# Tuning a nanobody against a YtkA-like domain

The target is a YtkA-like domain-containing protein from Mucilaginibacter: MKKLLFLLLALVAVGAKAQGLKGTIDLKDSVINRSIPFEVAAGAKNLKYAVRADLTNGEATLTFTDPKGKKAGGFTLSSKTKGGGSERSKVESSESTSTPVAGTWNLAIKTEKATGRITYDIEVIKP

The starting binder is a 113-residue nanobody: QVQLQESGGGLVQPGGSLRLSCAASGTIIGLRAMGWYRQAPGKERELVASIAGRNGTYYAESVEGRFTISRDNVKNTLYLQMNSLKPEDTAMYYCRDMSTFSWGQGTQVTVSS

This is the structural model for those sequences.
Amino acid sequence: MKKLLFLLLALVAVGAKAQGLKGTIDLKDSVINRSIPFEVAAGAKNLKYAVRADLTNGEATLTFTDPKGKKAGGFTLSSKTKGGGSERSKVESSESTSTPVAGTWNLAIKTEKATGRITYDIEVIKP
Amino acid sequence: QVQLQESGGGLVQPGGSLRLSCAASGTIIGLRAMGWYRQAPGKERELVASIAGRNGTYYAESVEGRFTISRDNVKNTLYLQMNSLKPEDTAMYYCRDMSTFSWGQGTQVTVSS
Repeated sequence: MKKLLFLLLALVAVGAKAQGLKGTIDLKDSVINRSIPFEVAAGAKNLKYAVRADLTNGEATLTFTDPKGKKAGGFTLSSKTKGGGSERSKVESSESTSTPVAGTWNLAIKTEKATGRITYDIEVIKP
Repeated sequence: QVQLQESGGGLVQPGGSLRLSCAASGTIIGLRAMGWYRQAPGKERELVASIAGRNGTYYAESVEGRFTISRDNVKNTLYLQMNSLKPEDTAMYYCRDMSTFSWGQGTQVTVSS
């Protein structure tokens, strides 16, 4: 109950009729295959998404697809712990699409023995 | 199999500018996660800047506002424009394909009066 209320309040935090979905995924030697769908209503003005990935080990692949299954963004990030240090890999990726295709979009996140953190912020701007 | 070759380093006075280049072969850098790292004497290699996707860039706090990462997909080349250089920026600079474990051999940047 309380968590649903907090999610609704977070989704309605932005000015002119914006709706969003935010999340953080903490990874500890993790193998995940996560699908994060979100709806874009007909007539939406803009779709923005931002992803930050910060890995100290392992691999992560992020793929953003539109309702027709077309890849609209994404990347693969690898990091390896070596000796007394790690080759930390940190990227921030963003995309913005005017008059986005209406329907179900998807952010797929796949990891292989990944340690680190992935955050995402998806925002749909309505008219 | 991926080959990365850095160039453009050198000796420059404080406040000066340099542009580093990283020519890639054996792969197309495209929208891949690519980065610049640096290693000063006696220190660990640290991430300076990265680029991923169409519009995604990240900068370490110590270089934000002074350094700009970019790429040219026609030339298959990654760049680091370094402005307002400080003695603290003195290091060997390395290009990396962050979607793999491929590194260049490095180019030396020395900022000294």

The site covers two target strands, Phe75 to Ser78 and Ser89 to Ser96, and part of the loop between them. The nanobody's CDR2 loop lies along the second strand, while its CDR3 loop reaches the first. Numbering is sequential along each chain and follows no antibody scheme.

All structures and outcomes here are predictions from a structural model, untested by experiment. Each mutant is built on, and compared with, the best design so far, called the template.

## 1. Ser99 to Thr, Thr100 to Gln

In CDR3, Ser99 rests against target Thr76 and hydrogen-bonds through its backbone to target Ser78, which Thr100 only grazes. As far as predicted binding goes, the pair is highly detrimental. The new residues keep the same contacts, leaving the loss unexplained.

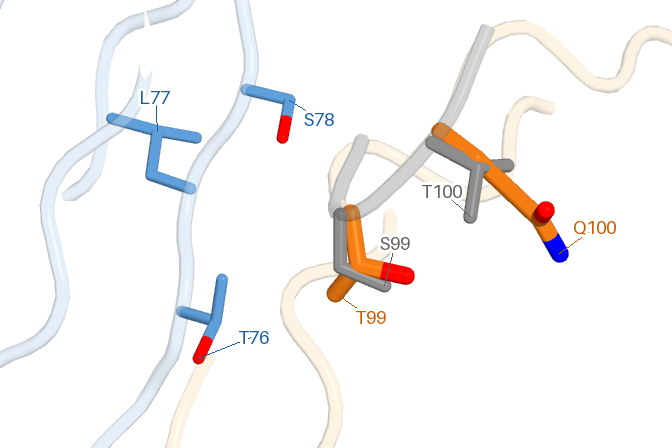
Ser99 to Thr and Thr100 to Gln, with old side chains in gray, new ones in orange, and target Thr76, Leu77 and Ser78 in blue. Each close-up shows one of several predicted models, with close polar atoms joined by dashes; the text goes by what most predictions agree on, which may be fewer bonds.

## 2. Ser50 to Ile, Ser99 to Tyr

Ser50, in CDR2, hydrogen-bonds to the backbone of target Lys90, and Ser99 meets target Thr76 and Ser78. The computed verdict is that these changes strongly destabilize binding. The model finds no reliable placement for the mutant. Losing the Ser50 hydroxyl or adding bulk at either position could be responsible.

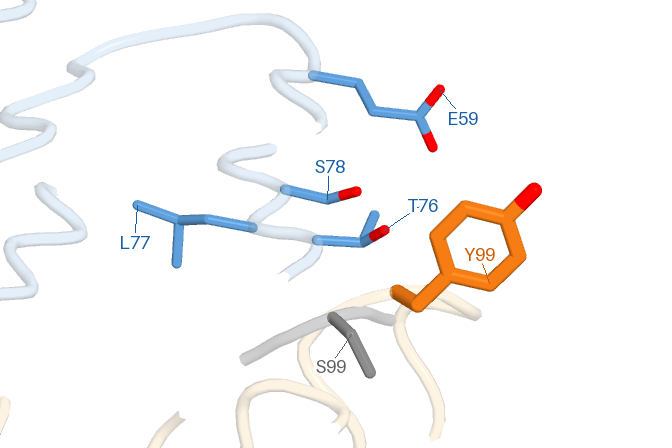
Ser99 to Tyr near target Thr76, Leu77 and Ser78.

## 3. Ser50 to Asp, Arg54 to Asn

Ser50 bonds to the target backbone, while Arg54, also in CDR2, forms a salt bridge with target Glu95. With both mutations, the complex is expected to form much less readily. No clear binding mode emerges. Charged Asp cannot donate a hydrogen bond as a hydroxyl can, and Asn cannot make a salt bridge, so either may contribute.

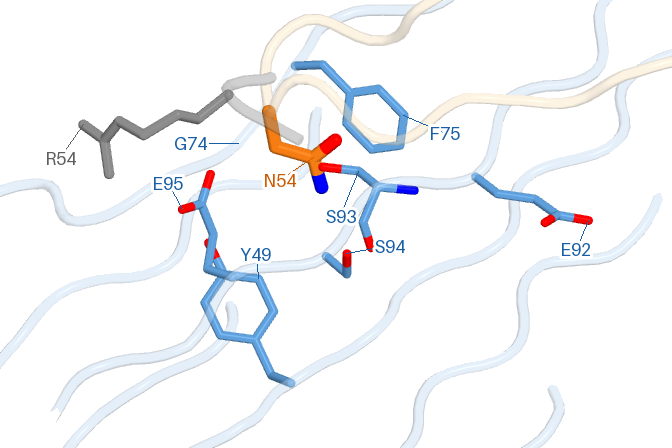
Arg54 to Asn, laid onto the template's pose, near target Ser94 and Glu95.

## 4. Asn55 to Ala, Arg96 to Asn

Asn55 in CDR2 brushes target Ser94, and Arg96 in CDR3 hydrogen-bonds to the target's Ser89 and Ser78 backbone. Introduced together, the mutations are a large setback for predicted binding. The mutant's position is too uncertain to show which is at fault.

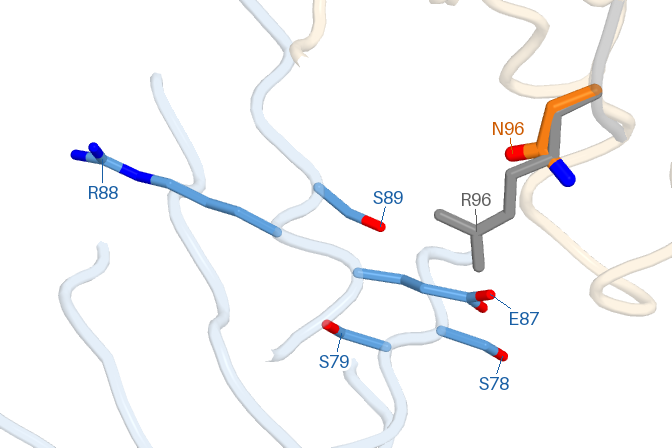
Arg96 to Asn, laid onto the template's pose, near target Ser78 and Ser89.

## 5. Asn55 to His, Tyr58 to Phe

Asn55 scarcely reaches target Ser94, while Tyr58, further along CDR2, lies against target Lys90 and Glu92. For modelled binding, the pair is beneficial, and this mutant becomes the template.

His55 makes a backbone-to-backbone hydrogen bond with target Ser94, and Phe58 keeps both of the old ring's partners, suggesting that the hydroxyl is dispensable. CDR2 may now pair better with the target strand, though neither mutation can be credited alone.

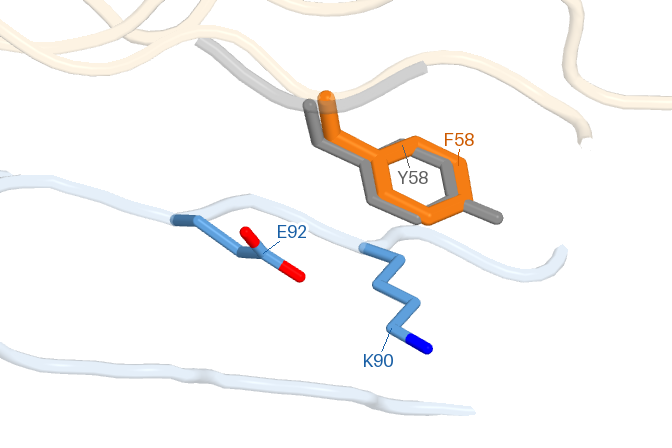
Tyr58 to Phe beside target Lys90 and Glu92.

## 6. Thr57 to Arg, Phe101 to Gln

In this template, Thr57 of CDR2 only skims target Glu92, and Phe101 of CDR3 covers target Ser78, Ser79 and Lys80. The prediction is that the changes stabilize binding, so both are carried forward.

Arg57 is just as lightly engaged, but Gln101 hydrogen-bonds to the backbone and side chain of target Ser78 while still touching Lys80. The binder's His55 also settles against target Ser94. An amide plausibly suits this polar patch better than a phenyl ring, although its effect is not isolated.

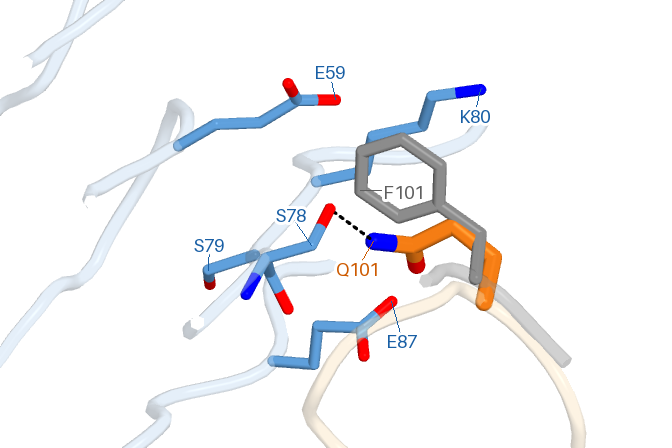
Phe101 to Gln beside target Ser78, Ser79 and Lys80.

## 7. Ser99 to Asn

Ser99 sits against target Thr76. If the binder takes Asn here, its complex is predicted to form less readily.

Asn99 adds a hydrogen bond to target Thr76, Arg57 gains a backbone bond with target Glu92, and Gln101 reaches target Thr81 and Lys82. However, the bonds from Ala52 to target Ser93 and from Gln101 to the side chain of target Ser78 disappear. The larger residue may shift the binder in a way that costs more than the new contacts repay.

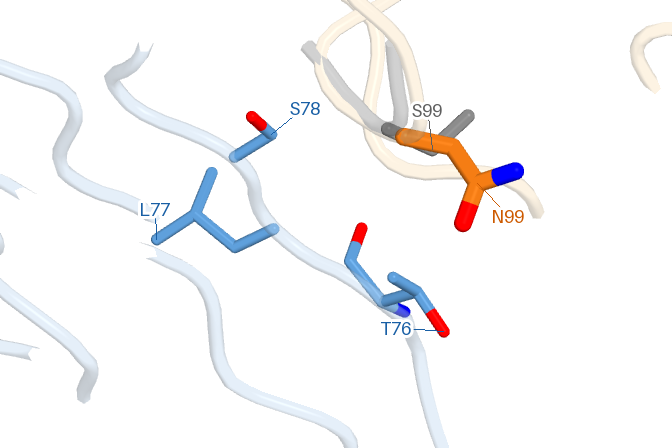
Ser99 to Asn beside target Thr76, Leu77 and Ser78.

## 8. Ser50 to Val

Ser50 offers its hydroxyl to the backbone of target Lys90. Introduced alone, Val is a major setback for computed binding, and the model cannot place the mutant with confidence. The branched, nonpolar side chain cannot make that bond and may crowd the target strand.

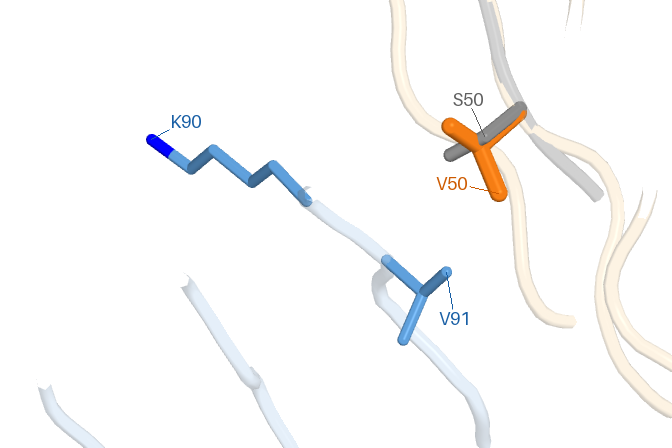
Ser50 to Val, laid onto the template's pose, beside target Lys90 and Val91.

## 9. Arg96 to Ser

Arg96 links both target strands through hydrogen bonds to Ser89 and the backbone of Ser78. As far as predicted binding goes, Ser is beneficial, and it joins the template.

Ser96 has no consistent contact with the target. Nearby, Gln101 gains contact with target Ser79 and loses its bond to the Ser78 side chain. These contacts do not explain the gain. Removing a long, charged residue might ease crowding or the cost of shedding water. Asn removes the charge too, so mutant 4's poor result would then reflect its own shape or the accompanying Ala55.

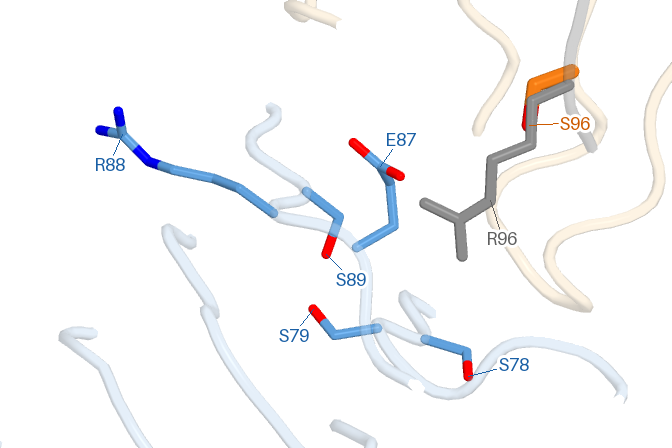
Arg96 to Ser near target Ser78, Glu87 and Ser89.

## 10. Ala52 to Tyr, Arg54 to Ser

Ala52 in CDR2 nestles against target Phe75 and Val91, its backbone bonding to target Ser93. Arg54 pairs with target Glu95. The model's verdict is strongly destabilizing for binding, with no dependable arrangement of the complex. Tyr may overfill a space suited to a methyl group, while Ser gives up the salt bridge.

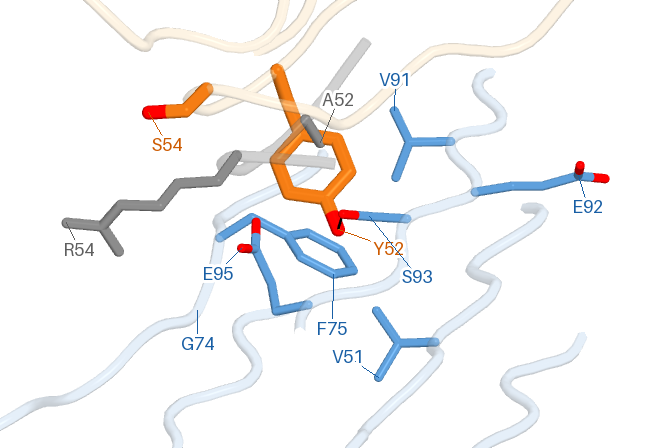
Ala52 to Tyr and Arg54 to Ser near target Phe75, Val91 and Glu95.

## 11. Ala52 to Val, Ser99 to Ala

Ala52 touches target Phe75 and Val91, and Ser99 touches target Thr76. With these swaps, the complex is expected to form far less readily, and its geometry is unresolved. Even Val may be too large at position 52, though the lost Ser99 hydroxyl could also matter.

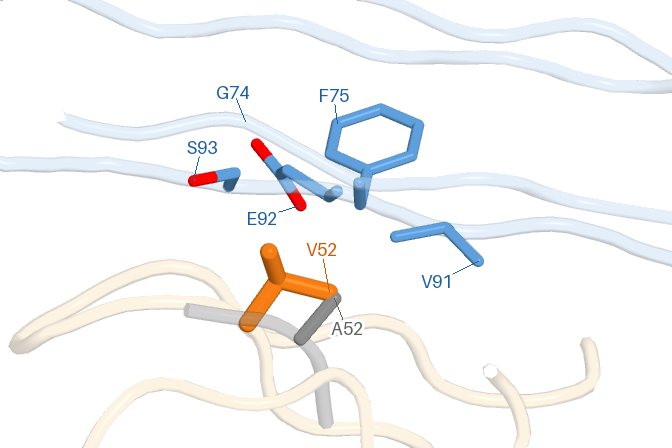
Ala52 to Val near target Phe75, Val91 and Ser93.

## 12. Arg54 to Gly, Arg57 to Phe

Arg54 holds target Glu95, and Arg57 now shares a backbone hydrogen bond with target Glu92. Together, the mutations are a severe setback for predicted binding, leaving no trustworthy view of the contacts. Removing two positive charges near these glutamates is a plausible cause, and Gly may also loosen CDR2.

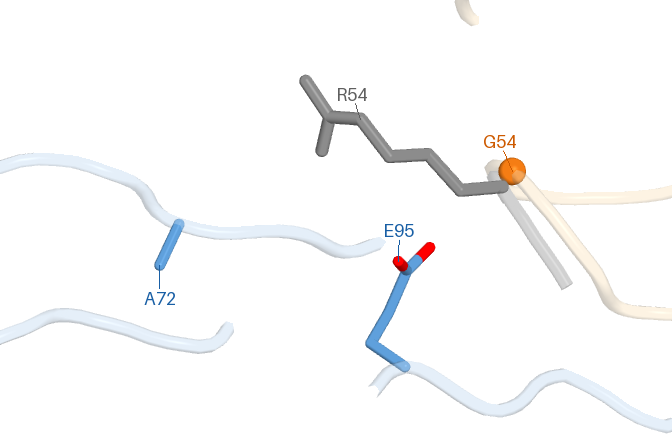
Arg54 to Gly near target Ala72 and Glu95.

## 13. Arg54 to Ser, Thr100 to Ser

Arg54 lies along target Glu95 in a salt bridge, while Thr100 is at the fringe of target Ser78 and Lys80. For computed binding, the pair is detrimental.

Ser54 hydrogen-bonds to target Glu95 through both backbone and side chain, Ser100 grazes target Lys80, and Ser99 gains a bond to the backbone of target Thr76. Neutral hydrogen bonds probably fail to replace the charge pair, although Ser100 may share the blame.

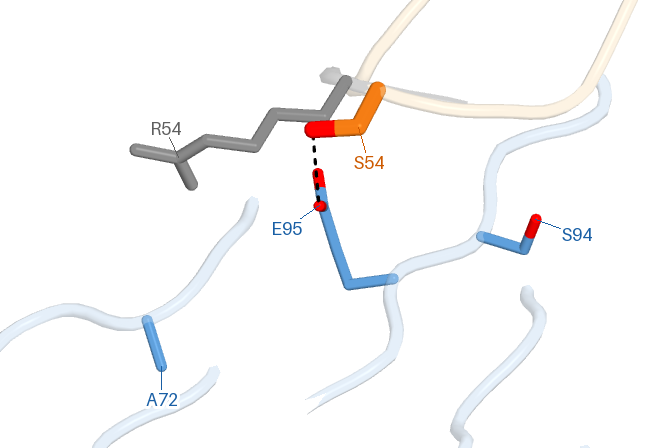
Arg54 to Ser beside target Ser94 and Glu95.

## 14. His55 to Arg, Met98 to Phe

His55 pairs backbones with target Ser94. Met98, in CDR3, does the same with target Ser78 and leans on target Leu77 and Ser89. The changes are predicted to destabilize binding greatly, and no convincing complex appears. A rigid ring may not fit where flexible Met does, but Arg55 cannot be ruled out.

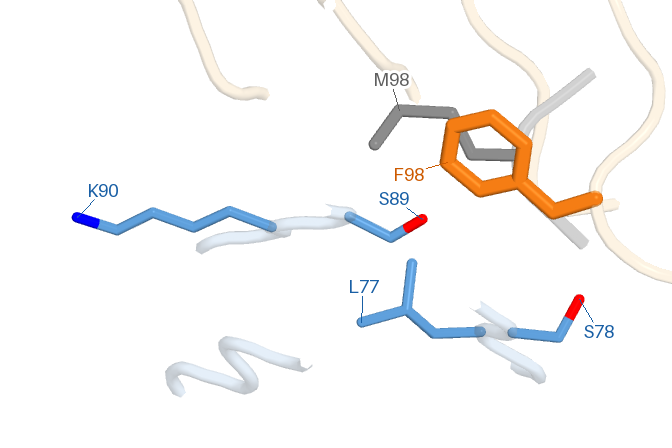
Met98 to Phe near target Leu77, Ser78 and Ser89.

## 15. Ser50 to Arg, Gly56 to Lys

Ser50 bonds to the backbone of target Lys90, and Gly56 in CDR2 passes lightly over target Glu92, Ser93 and Ser94. If the binder takes both mutations, the modelled complex forms much less readily. The new contacts are uncertain, but two long side chains could keep CDR2 away from the strand.

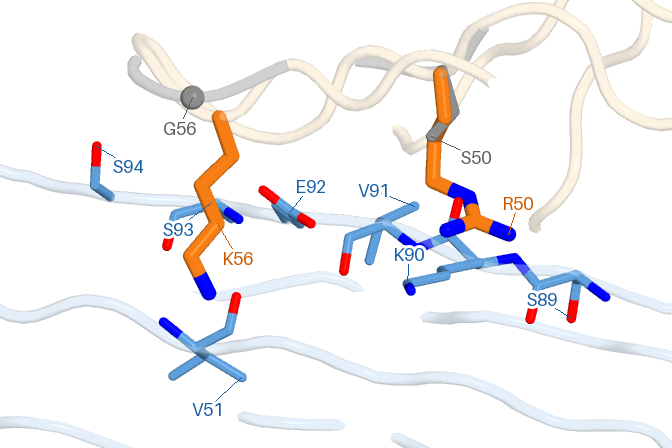
Ser50 to Arg and Gly56 to Lys, laid onto the template's pose, along target Lys90 to Ser94.

## 16. Ser50 to Thr, Gly53 to Leu

Ser50 again starts from its bond to target Lys90, while Gly53 in CDR2 just reaches target Ser93. In this binder, the pair is a large setback for expected binding, and the model settles on no firm placement. Thr retains a hydroxyl, so its extra methyl group, the bulk of Leu or the loss of glycine's flexibility may be the problem.

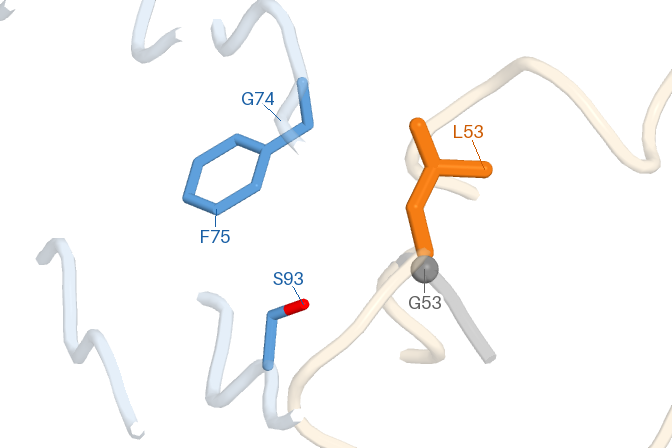
Gly53 to Leu, laid onto the template's pose, near target Gly74, Phe75 and Ser93.

## What this target wants

The best design is mutant 9: QVQLQESGGGLVQPGGSLRLSCAASGTIIGLRAMGWYRQAPGKERELVASIAGRHGRFYAESVEGRFTISRDNVKNTLYLQMNSLKPEDTAMYYCSDMSTQSWGQGTQVTVSS

It carries Asn55 to His, Thr57 to Arg, Tyr58 to Phe, Arg96 to Ser and Phe101 to Gln. It is predicted to bind far better than the starting nanobody, with a confidently modelled interface.

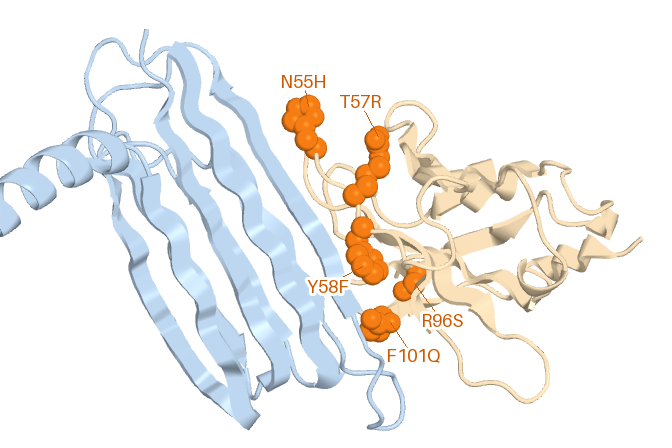
The final complex, with the target in pale blue, the binder in pale orange and the mutated side chains as orange spheres.

The predictions favor a binder that lies close to the target's backbone, with His55, Arg57 and Met98 pairing main chains with target Ser94, Glu92 and Ser78. The unmutated framework adds contacts: Tyr37, Arg45 and Trp103 gather around target Glu87, and Leu47 meets target Lys90.

In CDR2, the model favors a small hydroxyl at 50, a small nonpolar residue at 52 against target Phe75 and Val91, a positive charge at 54 for target Glu95, and an aromatic ring at 58. In CDR3, it favors small Ser at 96 and 99, flexible Met at 98 and a polar amide at 101. Only the preferences at 50, 96 and 99 rest on single mutations, so the others are more tentative.

The predictions argue against replacing Ser50 or Ser99, removing the charge at 54, or adding bulk at 52, 53, 56 or 98. They also caution against chasing hydrogen bonds: Asn99 adds one and is predicted to bind worse, while Ser96 gives up those of Arg and is predicted to bind better.